# Antibody Fv mutations against a PTS EIIA type-4 domain protein

The target is a PTS EIIA type-4 domain-containing protein from Erysipelotrichaceae.

Target sequence: MIGILIIGHGHLPSGFKSALEVIMGNQPHVYTVDFPSTDTATELQKNLDEAYVCMKDYEHVIVFADLLSGSPFNAAIMKAMQEEKYHVFYGCNLGMLLDTAVKVSMEEDIDTILAQVSTIGKEQVGMFTASASEDDPFDD

Starting Fv, numbered sequentially along each chain: VH: EVKLLESGPGLVAPSESLSITCTISGFSETNYIISWIRQPPGKGLEWLGVIWFGDLTFFNSLFKSRLSITRDNSKSQVFLEMDSLQTDDTAMYYCAKLELADILKYWGQGTSVTVSS VL: EIVMTQSPKFMSTSIGDRVNITCKATQNDGLPVTWYQQKPGQSPQALIFLTQFRHTGVPARFTGSGSGTDFTLTINNVKSEDLADYFCLQADYNTATFGSGTKLEIK

A model of the two together, with the target as the first chain:
Amino acid sequence: MIGILIIGHGHLPSGFKSALEVIMGNQPHVYTVDFPSTDTATELQKNLDEAYVCMKDYEHVIVFADLLSGSPFNAAIMKAMQEEKYHVFYGCNLGMLLDTAVKVSMEEDIDTILAQVSTIGKEQVGMFTASASEDDPFDD
Amino acid sequence: EVKLLESGPGLVAPSESLSITCTISGFSETNYIISWIRQPPGKGLEWLGVIWFGDLTFFNSLFKSRLSITRDNSKSQVFLEMDSLQTDDTAMYYCAKLELADILKYWGQGTSVTVSS
Amino acid sequence: EIVMTQSPKFMSTSIGDRVNITCKATQNDGLPVTWYQQKPGQSPQALIFLTQFRHTGVPARFTGSGSGTDFTLTINNVKSEDLADYFCLQADYNTATFGSGTKLEIK
């Protein structure tokens, strides 16, 4: 059983889960921890610890943090250094979350999922550019 | 390999401005994060500020009114400017690249700045 | 505003000794500490990150501990190459504060 934990500043994590559920329906294995301006890093750690307890029976947990710095990411790294079942990514987007959630629901192997997350995330970021080709502005 | 090199004026008169260039090499990314730190002679380290991608800057409140940090990605250069220098601004000035978990992993060798009255 | 005070400011020790360097913050913001070593004539180098984890290549004789406002760098079995200044740092995405510094000399 693989769990997904989304963490980050403001209400970005709950917003991501909301978007996932619009597209995919109910996501019972997706957990979120928000870090709004009213919380301190101490309150964040408490909320993370509660999420970790809820996720204690997952064999693996894939953690998506919003930024490579700041309290959410730093707290997740501290946990991952203590327990190998936590796998931490930063720079989250909806595309990589969708792909990961689908693969988790299909019971794909954890190492296969982890090997693809960053590649999928980078592929889902881009700028629309009209093609230099005269025939098709959407070509490549 | 990532390398940083500070280049500055060496000597500055009191009340004048300081400009230091940090030149970064050894990577092709444009989204690097650079902090500025100084060390007065025989004293400790003082964090001055940081520039993130999108040129978002944050400064030490003690220096905020005198500092500016800018970047030219086409040259892989970051610039520190400080106004109204006094003799106690004499220090070694470092740039350092911020990495995961808020680690300042790569540091330049520093450039010495003397403010002579 | 947070001030990070290190103790001792200066320490003279012998090879093989155990050394404790403390870093105290004026308030508890829940932030971890990074420890830096600065050898004479060199730029600082990271030793410990997230309060307790060694950076790549750092010998096991360096350990970090603490929580809240009180943090400790421990050097077990001090060696001659440990002659340096030591600094703690508390940082977040938008701010950073170095500790006051500790000079370690070897007798």

All structures and mutation effects described here are computed, not measured in experiments.

## H:L100V and L:F53D

In the starting design, H:Leu100 in CDR-H3 packs against Leu68, Phe73 and Tyr90, while L:Phe53 in CDR-L2 rests on Met78 and Met81 (H: and L: mark the heavy and light chains; unprefixed residues are the target's). With both mutations, the modelled interaction gets weaker and no reliable pose emerges. Valine shortens one hydrophobic contact and aspartate puts a charge beside the methionines, so either could be responsible.

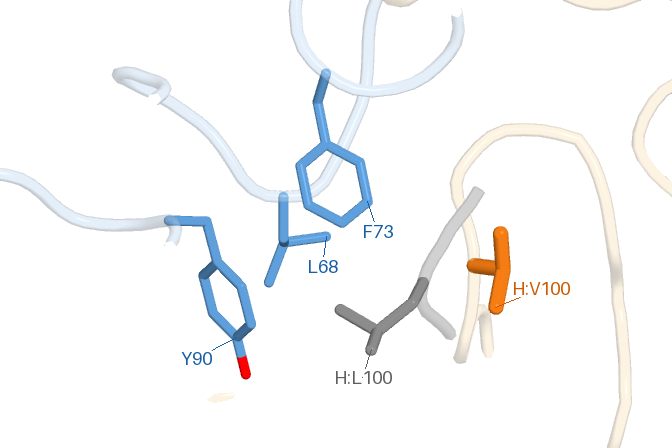
H:L100V laid onto the earlier pose near Leu68, Phe73 and Tyr90, with old side chains in gray, new ones in orange and target residues in blue. Only one of the repeated predictions is pictured each time, with dashes for its possible hydrogen bonds; the text goes by what most predictions agree on, which may be fewer bonds.

## H:W52N and L:L31Q

H:Trp52 in CDR-H2 lies against Ser69, and L:Leu31 in CDR-L1 only grazes Ser71. This mutant is predicted to bind worse, so the starting design remains the running best. Its placement on the target is uncertain. Both mutations exchange nonpolar surface for an amide, which may sacrifice packing without finding a hydrogen-bond partner.

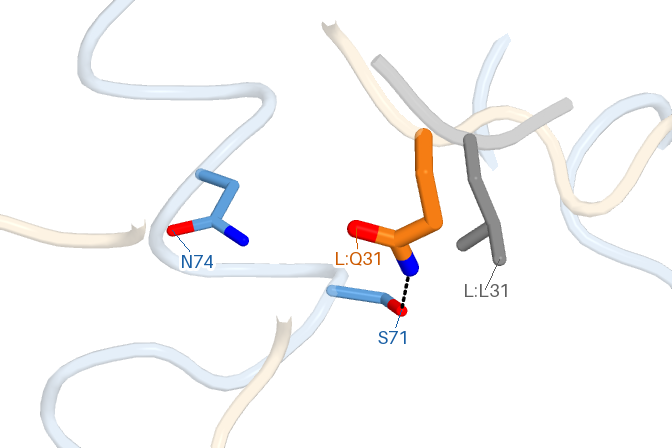
L:L31Q with target Ser71 and Asn74.

## L:G30I

L:Gly30 in CDR-L1 makes only faint contact with Ala41 and Thr42. Isoleucine here is predicted to be beneficial, and the mutant becomes the running best.

The new side chain packs on Thr42 and Gln45 of a target helix. Next door, L:Asp29 gains packing on Ala41 and hydrogen bonds to the backbone of Ala41 and Thr42. Replacing flexible glycine probably both adds contact surface and steadies the loop.

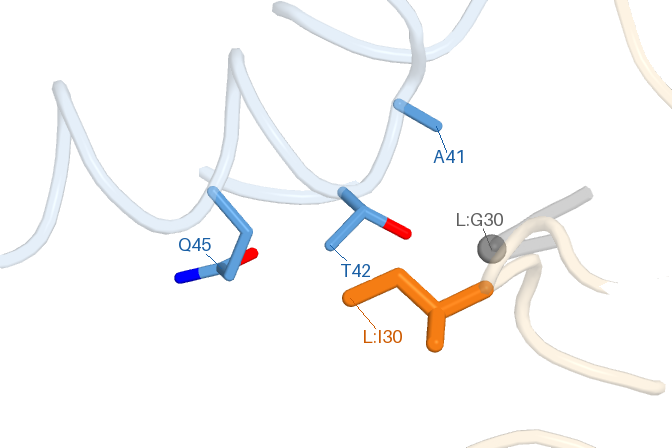
L:G30I with target Ala41, Thr42 and Gln45.

## L:P32R, L:L50G and L:F53M

L:Pro32 sits at the fringe of Asn74 and Met78. In CDR-L2, L:Leu50 covers Asn74, Ile77 and Met78, and L:Phe53 covers Met78 and Met81. The modelled interaction gets much weaker, and the mutations are discarded.

No dependable pose is found. Glycine removes a side chain from the largely hydrophobic helix face, a plausible cause, but the added arginine and the lost aromatic ring may also matter.

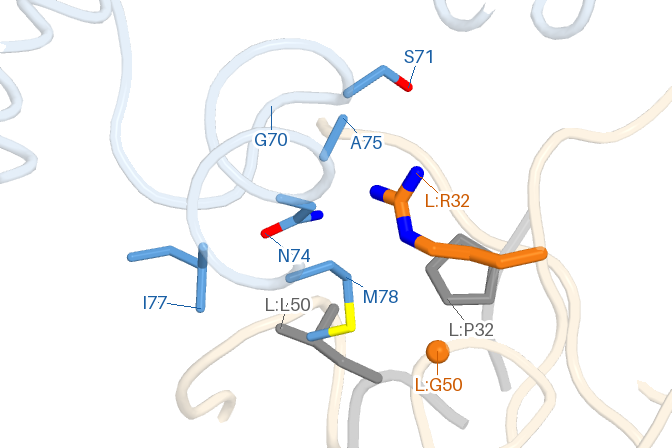
L:L50G and L:P32R with target Gly70, Ser71, Asn74, Ala75, Ile77 and Met78.

## L:D29R

L:Asp29 packs on Thr40 and Ala41 and hydrogen-bonds to Thr42 and the backbone of Ala41 and Thr42. The mutation is predicted to be deleterious and is dropped.

The mutant lacks a well-defined pose. A short carboxylate suits the start of a helix, where backbone NH groups are free to donate hydrogen bonds. Arginine is long, positive and itself a donor, so it probably cannot fill that role.

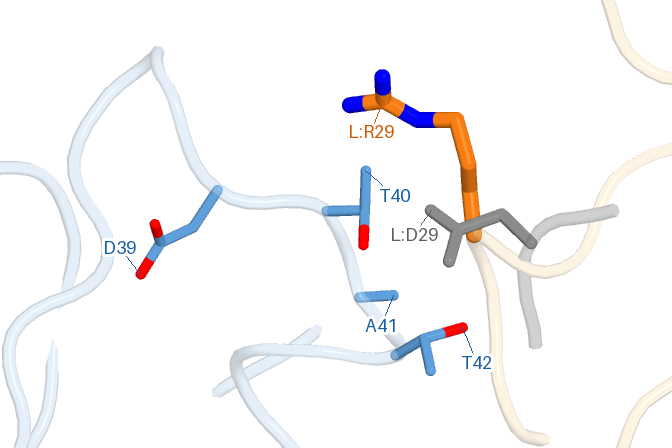
L:D29R laid onto the earlier pose near target Asp39, Thr40, Ala41 and Thr42.

## L:P32Q and L:Y93I

L:Pro32 lightly touches Asn74 and Met78, while L:Tyr93 in CDR-L3 lies on Ser69 and Gly70. The pair is predicted to bind better, and both mutations enter the running best.

L:Gln32 stays as peripheral as the proline, and L:Ile93 packs on Leu67 and Gly70. L:Leu31 now settles against Ser71, Asn74 and Ala75. In exchange, L:Asp29 loses its packing and backbone hydrogen bond with Ala41, and L:Ile30 loses its packing on Thr42. The light chain seems to reseat itself, though this mutant alone cannot show which mutation helps.

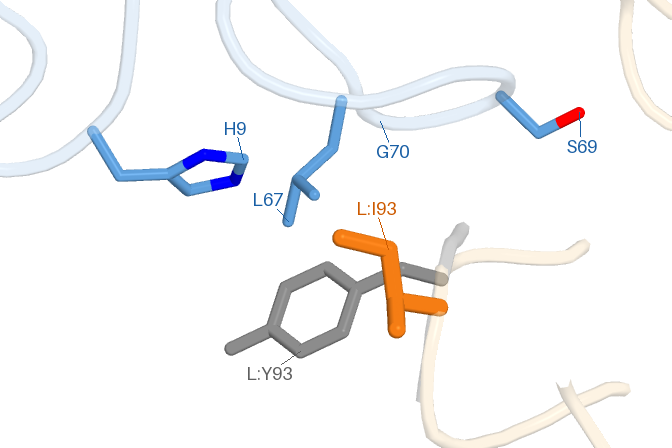
L:Y93I with target His9, Leu67, Ser69 and Gly70.

## L:I93Y

This reversion replaces L:Ile93, which packs on Leu67 and Gly70, while keeping L:Gln32. The modelled interaction gets weaker, so isoleucine stays.

The restored tyrosine merely brushes His9 and Ser69. Isoleucine therefore contributes in this background, probably because a compact aliphatic side chain fits the loop around Leu67 better than a long aromatic one.

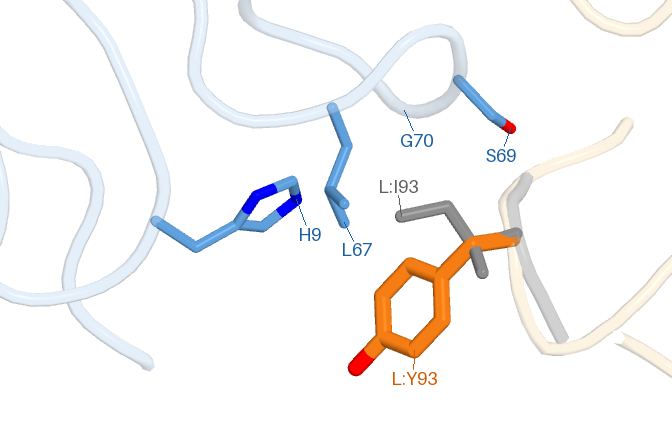
L:I93Y with target His9, Leu67, Ser69 and Gly70.

## H:F53N, H:A101G and L:H55I

Neither H:Phe53 in CDR-H2 nor L:His55 in CDR-L2 has a stable target contact, and H:Ala101 in CDR-H3 just grazes Ser69, Phe73 and Asn74. Together, the mutations are predicted to be beneficial, and all are carried forward.

H:Asn53 and L:Ile55 also make no lasting contact, and H:Gly101 only skims Asn74. H:Trp52, however, gains packing on Leu68. The effect may be an indirect adjustment of the loops, and no single mutation can be credited.

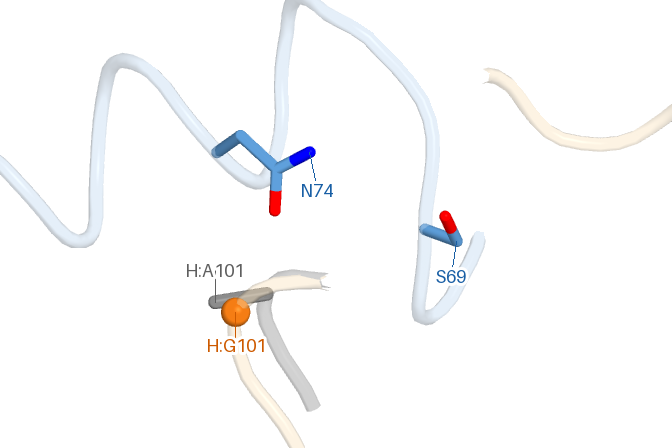
H:A101G with target Ser69 and Asn74.

## H:D102H and L:D29S

H:Asp102 in CDR-H3 hydrogen-bonds to Ser69 and Asn74, and L:Asp29 to Thr42. Replacing both gives a mutant predicted to bind far worse, and it is set aside.

The model cannot place it with confidence. Histidine is bulkier than aspartate and serine is shorter, so neither is likely to reproduce a carboxylate's hydrogen bonds. How the loss divides between the sites is unknown.

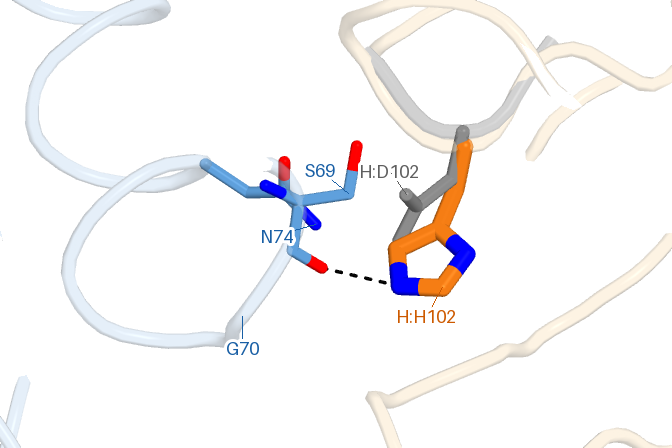
H:D102H with target Ser69, Gly70 and Asn74.

## H:I33L

H:Ile33 in CDR-H1 makes marginal contact with Leu68. The mutation is predicted to be neutral, and the running best keeps isoleucine. Leucine touches Leu68 just as lightly, which suggests that branching matters little at this edge position.

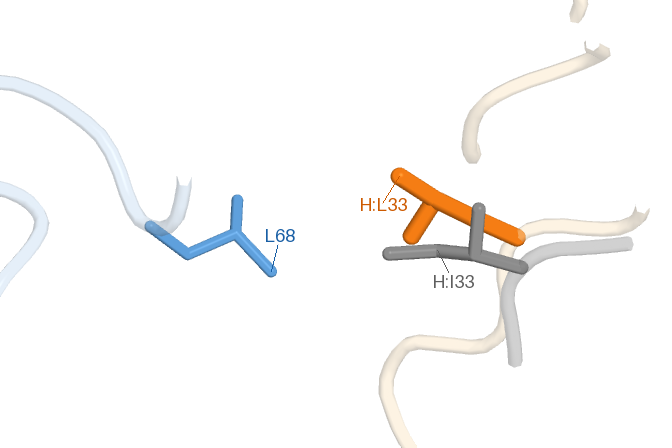
H:I33L with target Leu68.

## L:L31D and L:I93Y

L:Leu31 now packs on Ser71, Asn74, Ala75 and Met78, and L:Ile93 on Leu67, Ser69 and Gly70. The modelled interaction gets weaker, and neither mutation is kept.

L:Asp31 retains Ser71 and hydrogen-bonds to Asn74 but gives up Ala75 and Met78, while L:Tyr93 packs only on Leu67. The new hydrogen bond apparently does not offset the lost packing. Since L:I93Y is already predicted to be deleterious alone, the aspartate's own effect is unclear.

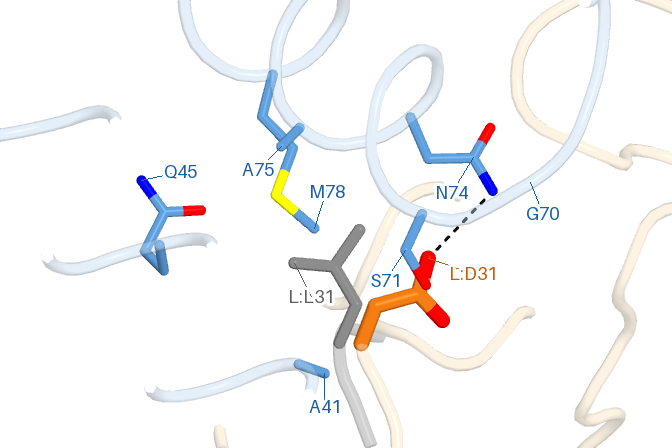
L:L31D with target Ala41, Gln45, Gly70, Ser71, Asn74, Ala75 and Met78.

## H:L100I

H:Leu100 rests on Leu68 and Phe73. With isoleucine in its place, the modelled interaction gets stronger, giving a new running best.

H:Ile100 has the same partners, so the contacts do not explain the gain. Its shape may fit them more closely while preserving leucine's volume, which the smaller valine tried alongside L:F53D does not.

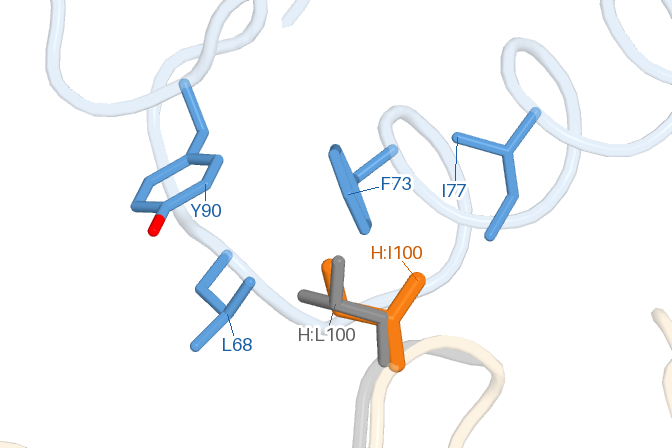
H:L100I with target Leu68, Phe73, Ile77 and Tyr90.

## H:G101D, L:L31Y and L:L50E

H:Gly101 lies at the edge of Asn74 and Ile77. L:Leu31 packs on Ser71, Asn74, Ala75 and Met78, and L:Leu50 on Asn74, Ile77 and Met78. The combination is predicted to be strongly deleterious and is not kept.

No convincing pose results. Two carboxylates arrive near hydrophobic Ile77, and a large ring replaces a well-packed leucine. Charge burial and crowding are both plausible causes, but cannot be separated here.

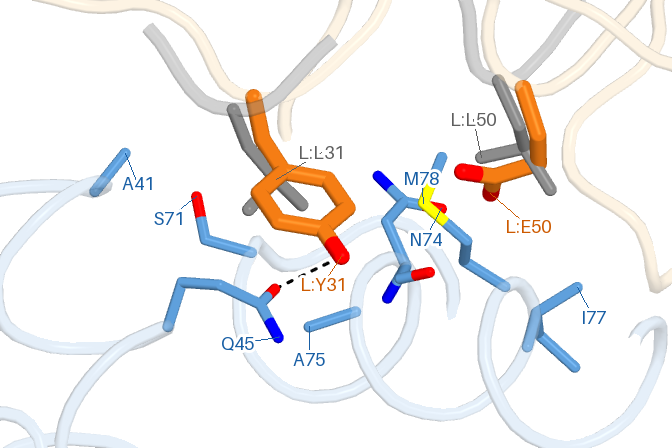
L:L31Y and L:L50E with target Ala41, Gln45, Ser71, Asn74, Ala75, Ile77 and Met78.

## L:L50W

L:Leu50 sits against Asn74, Ile77 and Met78. The tryptophan mutant is predicted to bind much worse, so leucine stays.

L:Trp50 keeps those partners, reaches Met81 and hydrogen-bonds to Asn74. Meanwhile, L:Asp29 loses its hydrogen bonds to Thr40 and the backbone of Ala41 and Thr42. The bulky ring probably shifts the light chain, so extra local contact comes at the expense of an anchor elsewhere.

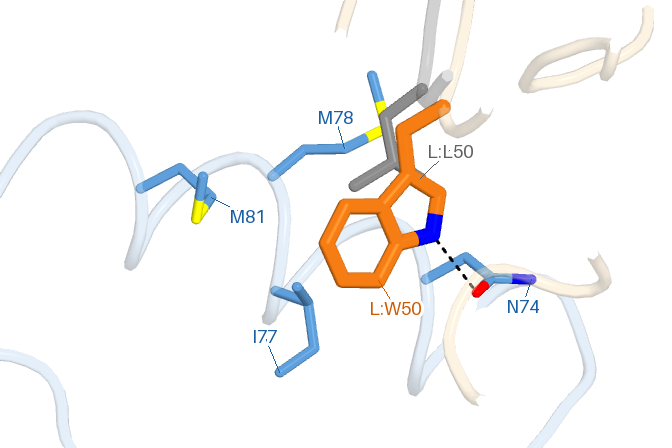
L:L50W with target Asn74, Ile77, Met78 and Met81.

## Final design

The overall best carries H:F53N, H:L100I, H:A101G, L:G30I, L:P32Q, L:H55I and L:Y93I. It is predicted to bind far better than the starting design, with a confidently modelled interface.

Final sequence: VH: EVKLLESGPGLVAPSESLSITCTISGFSETNYIISWIRQPPGKGLEWLGVIWNGDLTFFNSLFKSRLSITRDNSKSQVFLEMDSLQTDDTAMYYCAKLEIGDILKYWGQGTSVTVSS VL: EIVMTQSPKFMSTSIGDRVNITCKATQNDILQVTWYQQKPGQSPQALIFLTQFRITGVPARFTGSGSGTDFTLTINNVKSEDLADYFCLQADINTATFGSGTKLEIK

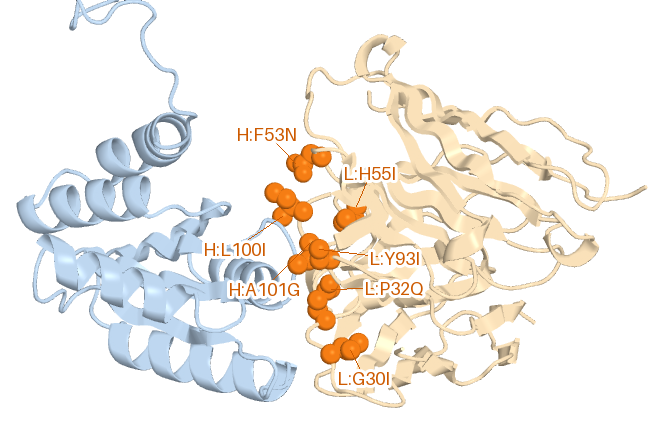
The final complex, with the target in pale blue, the binder in pale orange and side chains that differ from the start as orange spheres.

## What the predictions favor for this target

The helix face from Ser71 to Met81 favors hydrophobic cover, supplied by L:Leu31, L:Leu50 and L:Phe53. Size appears to matter at L:50, where leucine outperforms tryptophan. Around the Leu67–Gly70 loop, isoleucine is preferred to leucine at H:100, against Leu68 and Phe73, and to tyrosine at L:93. H:Trp52 adds packing on Ser69.

The polar anchors call for short hydrogen-bond acceptors: H:Asp102 for Ser69 and Asn74, and L:Asp29 for Thr40, Thr42 and the backbone at the start of that helix. Isoleucine rather than glycine at L:30 appears to support the latter anchor.

The predictions argue against replacing these aspartates or adding bulk that displaces them. They also disfavor stripping or charging the hydrophobic contacts, although that evidence comes from combined mutations.